# Shaping a minibinder against a Stenotrophomonas toxin

A tryptophan, with its broad aromatic ring, sits beside a phenylalanine and several acidic residues on a helical face of our target, a type II toxin-antitoxin system RelE/ParE family toxin from Stenotrophomonas.

The target sequence: MIHDFAYGVGVKIYQVRITASAQGQLDAWEFEHSQKFDWSAADAYIDDFVEDARTLSDNPLRGTLVTVGGNVFRQITGLRTLCRISYDVDEDCAYVDVLDFRRASK

The starting binder, 88 residues long: GVVYLDSEEELRASLEDVYRDFLEVKANGSLSPKEVASLAEERAMSLVAKFESSEKREKLKALARALDKAKKEGGDAEKVIREAIRAV

The two are predicted to dock like this:
């Protein structure tokens, strides 16, 4: 069986990790949505946020560098949700840590 | 900042809090079984943010989902909570 061409090549895929704080935002929004509609609808709604975060596995350095209170992190806008995603990149270990989701205003 | 709960003992204690609150509201007698289950669901979800562990957060969310199902289908919400406690 032939391995794909990504082994040992210059394609770098990051492991995206959602921090406890960012997960807490998603959990709160999941419950909010489940109460308005149902748990199935809430799952679908949250899946879009998770999928937007997962895009950071590829080329996470594309995000705009932002400094707030001496802390430096990166931001993108998620295409599915239009949320602003704040995250850190560890290039040595190939991790992305999602720090915050900011839902779009009405 | 935030101090998270993270031990199996703290998860069990949180589930026992849901059970205690459920029994208190049920004993009050002024709310329907669906309303009592809904309050227990809400209580379970309020505890999710206290845990850092995704496994423990998912156990509390699973309880909330089971309570929602019991609410909608006329199931035994008390039994759902007791089984969640037993599984820890």
């Amino acid at each position: 069986m032939i391995h794909d061409f990504a082994y040992g090549v210059g394609v770098k895929i990051y492991q995206v990790r959602i921090t406890a704080s960012a997960q807490g935002q998603l959990d709160a929004w999941e419950f909010e949505h489940s109460q308005k509609f149902d748990w199935s609808a809430a799952d679908a709604y949250i899946d879009d946020f998770v999928e937007d975060a997962r895009t950071l596995s590829d080329n996470p350095l594309r995000g705009t560098l932002v400094t707030v209170g001496g802390n430096v992190f990166r931001q993108i806008t998620g295409l599915r949700t239009l949320c602003r995603i704040s995250y850190d990149v560890d290039e040595d270990c190939a991790y992305v840590d999602v720090l915050d989701f900011r839902r779009a205003s009405k | 900042g935030v101090v998270y709960l993270d031990s199996e003992e703290e998860l069990r204690a949180s589930l026992e809090d849901v059970y205690r609150d459920f029994l208190e509201v049920k004993a009050n007698g002024s709310l329907s079984p669906k309303e009592v289950a809904s309050l227990a669901e809400e209580r379970a979800m309020s505890l999710v943010a206290k845990f850092e562990s995704s496994e423990k957060r998912e156990k509390l969310k699973a309880l909330a989902r089971a309570l929602d199902k019991a609410k909608k289908e006329g199931g035994d919400a008390e039994k759902v909570i007791r089984e969640a406690i037993r599984a820890v």

All structures and outcomes here are computed predictions, judged at the interface rather than measured. Each round mutates the parent sequence, meaning the best design so far.

At the start, the binder's second helix lies against target Asp27, Phe31, Gln35 and Trp39. Its third helix also touches Trp39 and sets positive charges opposite target Asp27, Glu30 and Asp43.

## The second helix and the loop after it

Where would you sort tryptophan in place of binder Met45: stronger, weaker or unchanged binding? Weaker, by prediction. Methionine rests against target Phe31 and Trp39, whereas the mutant cannot be placed reliably. The larger ring may not be accommodated among these neighbours.

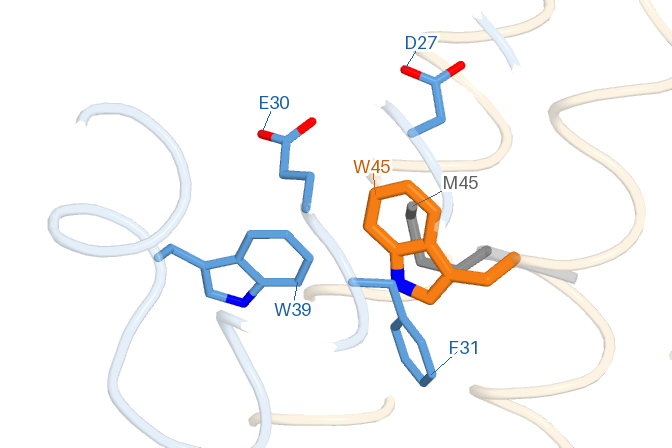
Tryptophan in place of Met45, with the old side chain gray, the new one orange, and target Asp27, Glu30, Phe31 and Trp39 blue. The close-ups each come from a single predicted structure, whose polar contacts are dashed; the text follows the consensus of the predictions, so the two can differ.

Is glycine in place of binder Glu52 bad news? Yes, predicted binding suffers. This loop glutamate leans on target Ala20, and with glycine the binding arrangement becomes uncertain. Losing the side chain or loosening the backbone could be responsible.

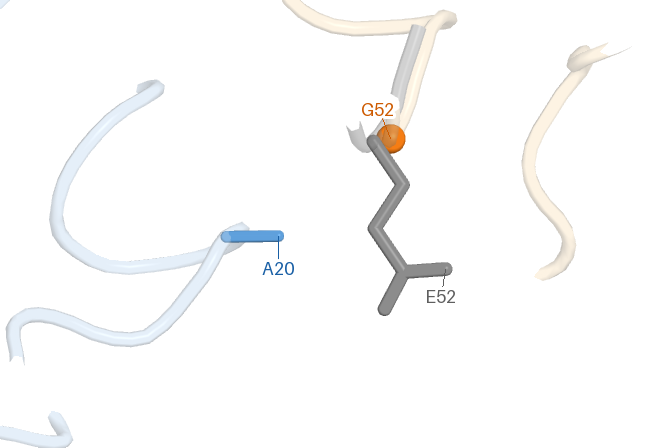
Glycine in place of Glu52, near target Ala20.

How does arginine in place of binder Glu42 alter the interaction? The modelled interaction is enhanced, and the mutation joins the parent sequence. Either side chain touches target Phe31. Elsewhere, binder Tyr4 meets target Ala20, while binder Lys61 stops packing against target Asp27. A positive charge plausibly suits this acidic face better.

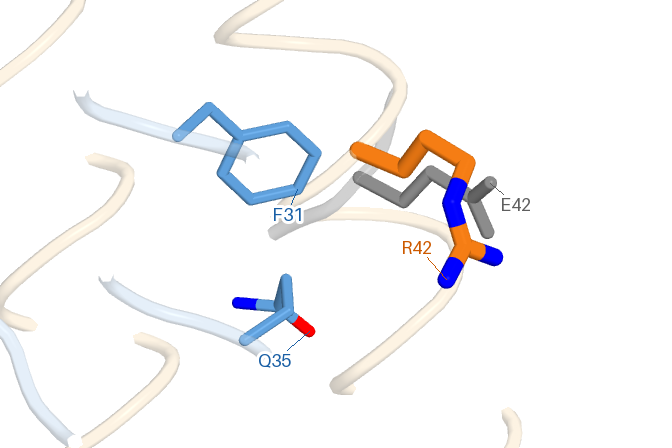
Arginine in place of Glu42, beside target Phe31 and Gln35.

Is methionine in place of binder Glu41, with tryptophan in place of Met45, enhancing, neutral or detrimental? Greatly enhancing for predicted affinity, and both are carried forward. Glu41's hydrogen bonds to target Gln35 and Trp39 give way to methionine packing against Phe31 and Gln35. Trp45 retains the contacts with target Phe31 and Trp39, extends over Asp27 and Glu30, and hydrogen bonds to Asp27's backbone. Binder Asp68 gains a hydrogen bond to target Trp39, while binder Val48 eases off Asp27.

The same tryptophan hurts in the first round, so its value seems to depend on having Met41, Arg42 or both nearby.

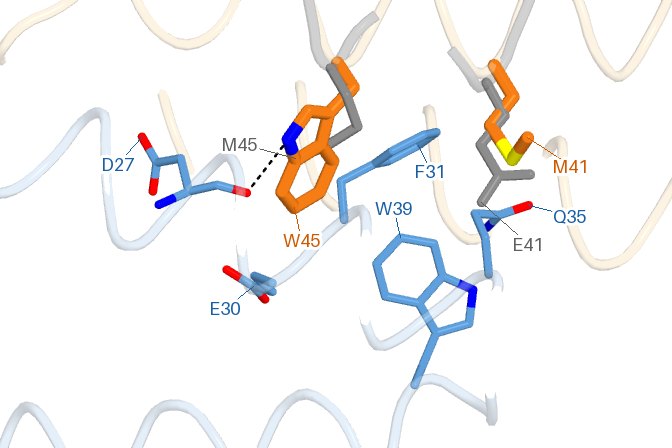
Methionine in place of Glu41 and tryptophan in place of Met45, with target Asp27, Glu30, Phe31, Gln35 and Trp39.

## The helices facing the aromatic and acidic residues

Stronger, weaker or unchanged: where does threonine in place of binder Met41, with lysine in place of Arg57, belong? Predicted binding is far weaker. Threonine still reaches target Phe31 but loses Gln35. Arg57 lies against target Gln23 and forms a salt bridge with Asp27, while lysine, despite its matching charge, makes no lasting contact.

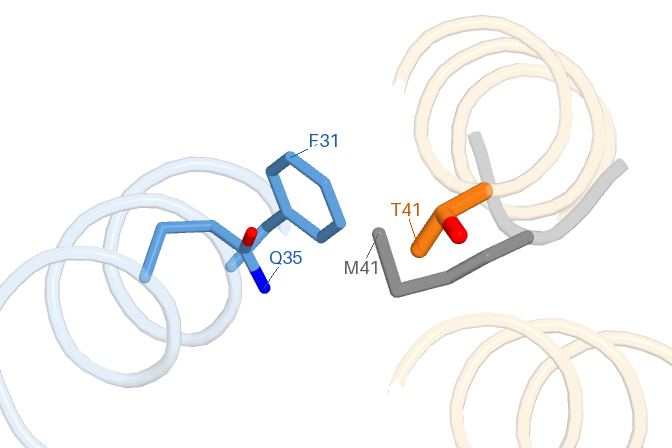
Threonine in place of Met41, beside target Phe31 and Gln35.

Does histidine in place of both binder Trp45 and Arg65 spell trouble? Yes, computed binding suffers badly, and no dependable complex emerges. Histidine is smaller and mostly uncharged, so it probably replaces neither tryptophan's broad packing nor arginine's salt bridges to target Glu30 and Asp43.

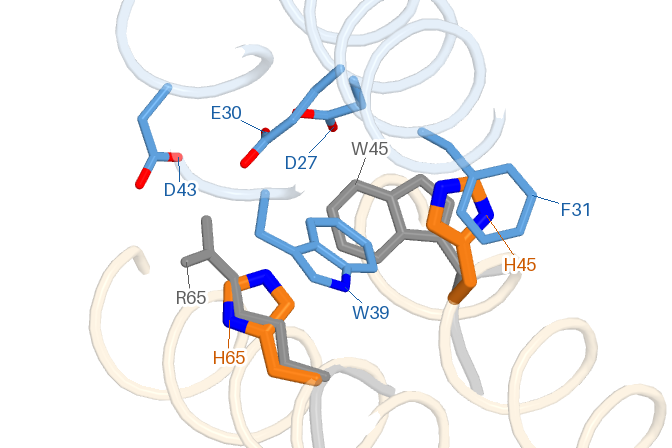
Histidine in place of Trp45 and Arg65, overlaid on the parent's pose with target Asp27, Glu30, Phe31, Trp39 and Asp43.

What happens to the interaction with glutamine in place of binder Arg42 and methionine in place of Trp45? It is predicted to diminish sharply. Both parent residues touch target Phe31, and the mutant's position is unclear. Charge and ring disappear together, so their effects cannot be separated.

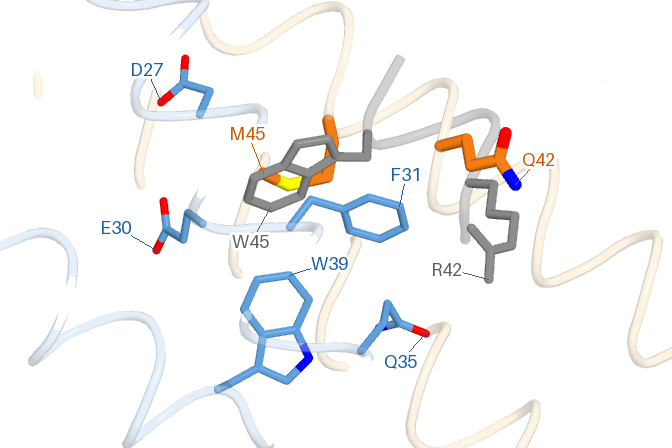
Glutamine in place of Arg42 and methionine in place of Trp45, with target residues including Phe31 and Trp39.

How would you classify serine in place of binder Arg42 with leucine in place of Arg65? Highly detrimental to modelled affinity, leaving no trustworthy fit. Serine offers target Phe31 little surface, and leucine cannot form salt bridges with Glu30 and Asp43. Either loss could matter.

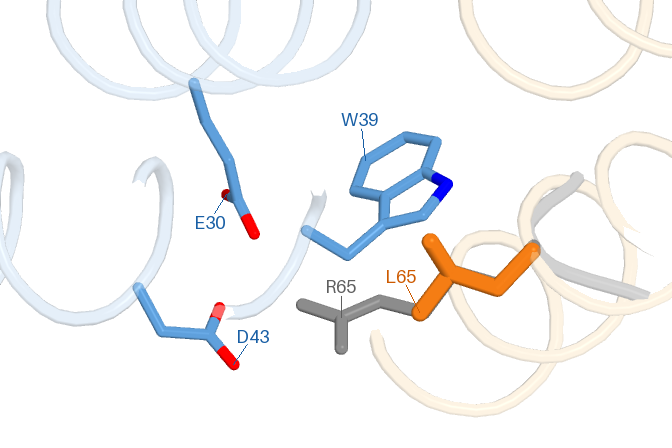
Leucine in place of Arg65, overlaid on the parent's pose with target Glu30, Trp39 and Asp43.

Does threonine in place of binder Met41, alone, leave binding stronger, weaker or unchanged? Weaker, the prediction says. Contact with target Phe31 survives and that with Gln35 goes, probably because threonine is shorter. The drop is smaller than when Lys57 accompanies it, suggesting that Arg57 contributes too.

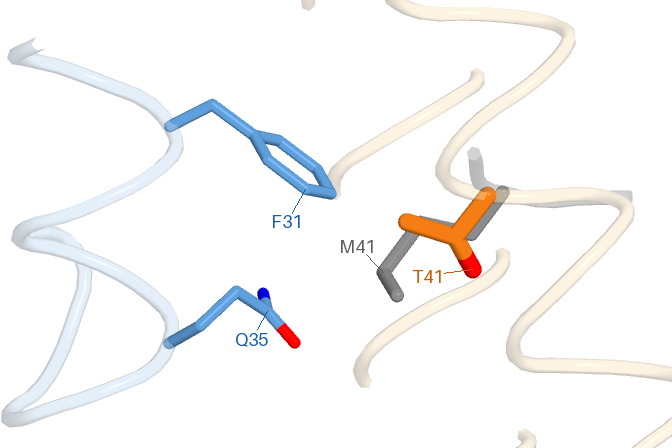
Threonine in place of Met41, facing target Phe31 and Gln35.

Is methionine in place of both binder Arg42 and Trp45 bad news? Yes, expected binding falls steeply, and the binder finds no convincing placement. Both parent residues press against target Phe31, and flexible hydrophobic chains apparently cannot stand in for the pair.

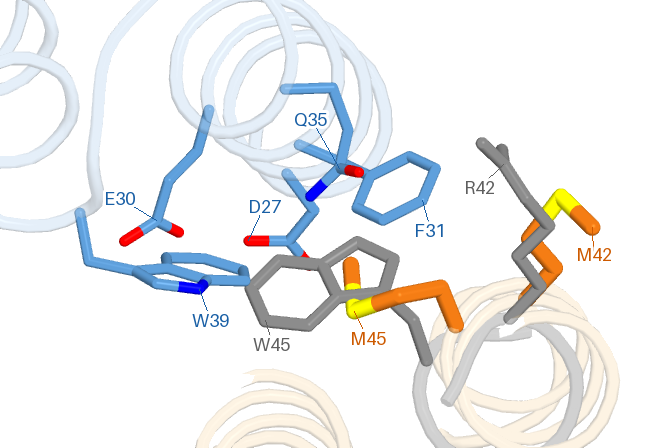
Methionine in place of Arg42 and Trp45, with target Asp27, Glu30, Phe31, Gln35 and Trp39.

How do methionine in place of binder Arg65 and glutamate in place of Lys71 alter the interaction? The computed interaction is greatly diminished, its geometry unresolved. Arg65 pairs with target Glu30 and Asp43 and rests on Trp39, while Lys71 only grazes Gln35. Both mutations make the binder more negative, which probably suits this acidic site poorly.

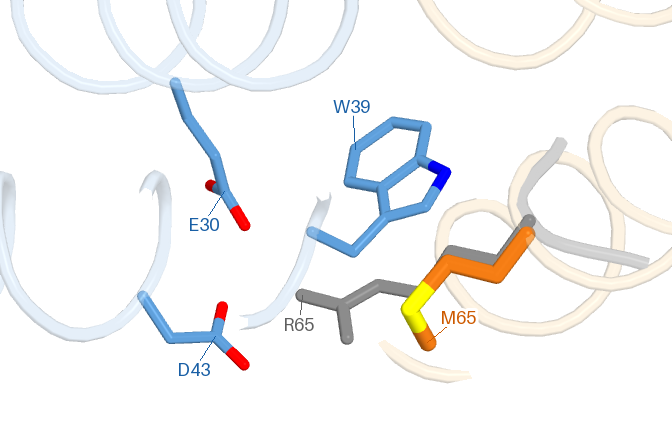
Methionine in place of Arg65, overlaid on the parent's pose with target Glu30, Trp39 and Asp43.

Would you call valine in place of binder Trp45 enhancing, neutral or detrimental? Severely detrimental in the prediction, with no reliable arrangement. This round isolates position 45, where a short, branched side chain presumably cannot span target Asp27, Glu30, Phe31 and Trp39.

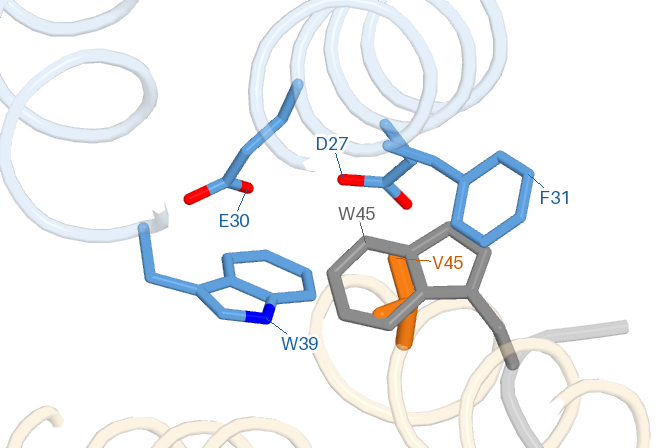
Valine in place of Trp45, opposite target Asp27, Glu30, Phe31 and Trp39.

Is binding stronger, weaker or unchanged with phenylalanine in place of binder Trp45 and isoleucine in place of Val48? Far weaker, as modelled, and the new contacts are uncertain. Phenylalanine is aromatic but lacks the ring NH that can bond to target Asp27's backbone. Added bulk at position 48, which only brushes Asp27, may also contribute.

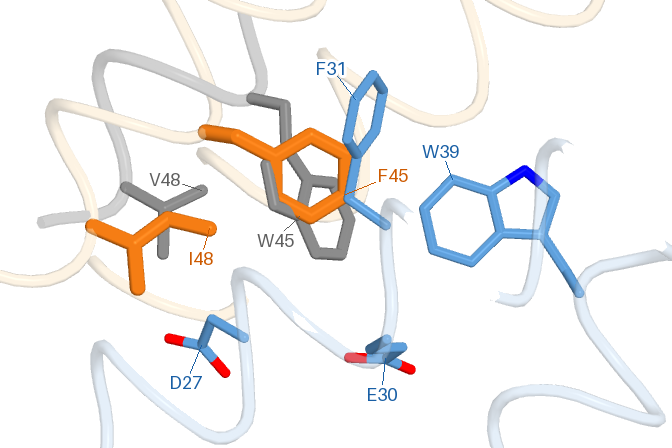
Phenylalanine in place of Trp45 and isoleucine in place of Val48, with target Asp27, Glu30, Phe31 and Trp39.

## The rim and its surroundings

Is glutamate in place of binder Leu39 bad news? No, predicted binding rises, and the parent sequence takes up the mutation. Neither residue at this second-helix position touches the target consistently, so the contacts do not explain the gain.

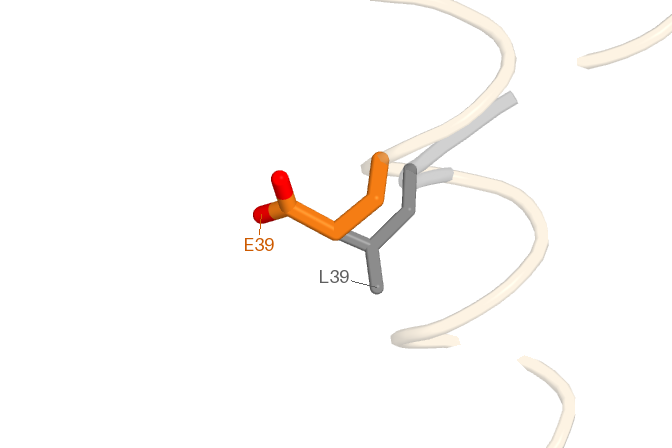
Glutamate in place of binder Leu39, with no target residue close enough to draw.

What do proline in place of binder Val2 and glutamate in place of Arg20 do to the interaction? They leave it essentially unaltered in the model and are not kept. Valine sits against target Ala20, which proline merely skims. Binder position 20, in the first helix, has no persistent target contact either way.

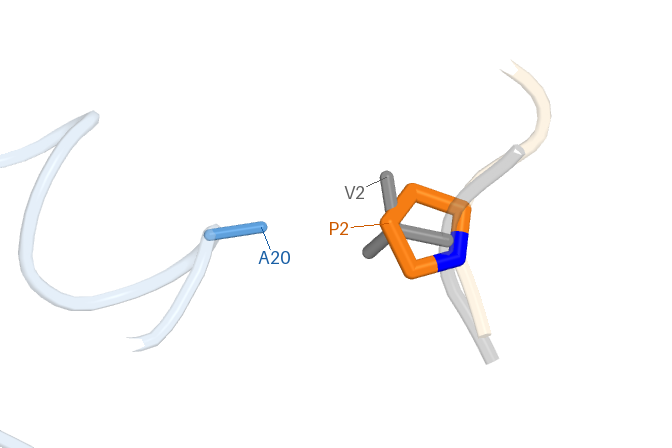
Proline in place of Val2, near target Ala20.

How would you classify tyrosine in place of binder Phe22 with proline in place of Gly29? Roughly neutral for predicted affinity, so the parent sequence stands. Neither the first-helix position nor the loop position steadily engages the target, before or after.

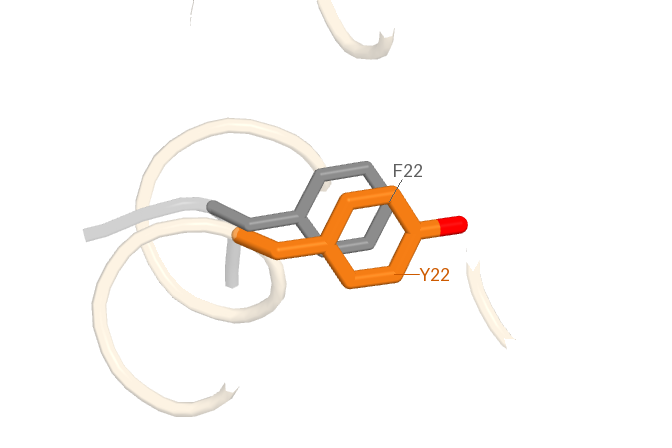
Tyrosine in place of Phe22, with no target residue near enough to show.

Where does proline in place of binder Val2 fall by itself: stronger, weaker or unchanged? Computed binding is about unchanged, and valine stays. The touch on target Ala20 again becomes faint, suggesting that this contact matters little.

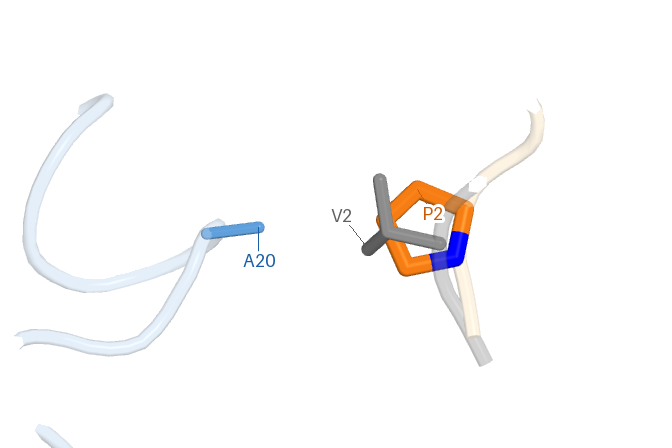
Proline in place of Val2, beside target Ala20.

## Along the third helix

Should we worry about tyrosine in place of binder Arg57 with glutamine in place of Arg65? Yes, predicted binding suffers heavily, and the complex is poorly defined. The arginines form salt bridges with target Asp27, Glu30 and Asp43. Neutral replacements cannot, which is a likely cause.

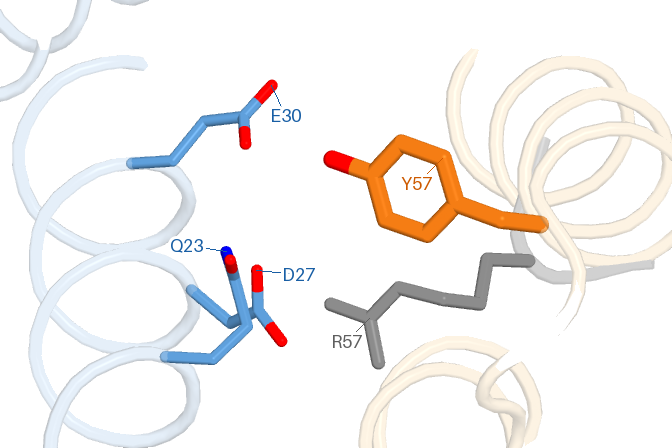
Tyrosine in place of Arg57, overlaid on the parent's pose with target Gln23, Asp27 and Glu30.

## The whole interface

The best design carries glutamate in place of Leu39, methionine in place of Glu41, arginine in place of Glu42 and tryptophan in place of Met45. It is predicted to bind far better than the start, with a confidently modelled interface.

Its sequence: GVVYLDSEEELRASLEDVYRDFLEVKANGSLSPKEVASEAMRRAWSLVAKFESSEKREKLKALARALDKAKKEGGDAEKVIREAIRAV

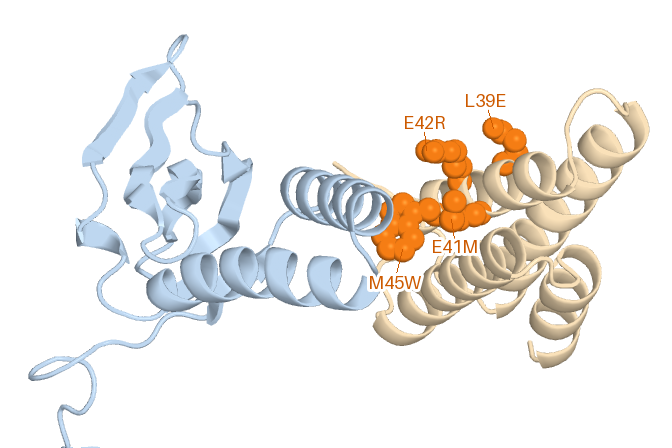
The final complex, with the target pale blue, the binder pale orange and side chains that differ from the start as orange spheres.

The predictions favor tryptophan at binder position 45, covering target Phe31 and Trp39 and bonding to Asp27's backbone, provided it has suitable neighbours. Here those are a long, nonpolar Met41 and a positive Arg42, rather than glutamates. They also favor long, positive side chains opposite target Asp27, Glu30 and Asp43, supplied by binder Arg57, Lys61 and Arg65, though none is tested alone. Binder Asp68 and Lys71 add hydrogen bonds to target Trp39 and Gln35, respectively, and binder Glu39 is preferred for reasons the contacts leave open.

They disfavor shrinking binder positions 41 or 45 in this setting, putting glycine at 52, and stripping positive charge from the face that meets the target's acidic residues.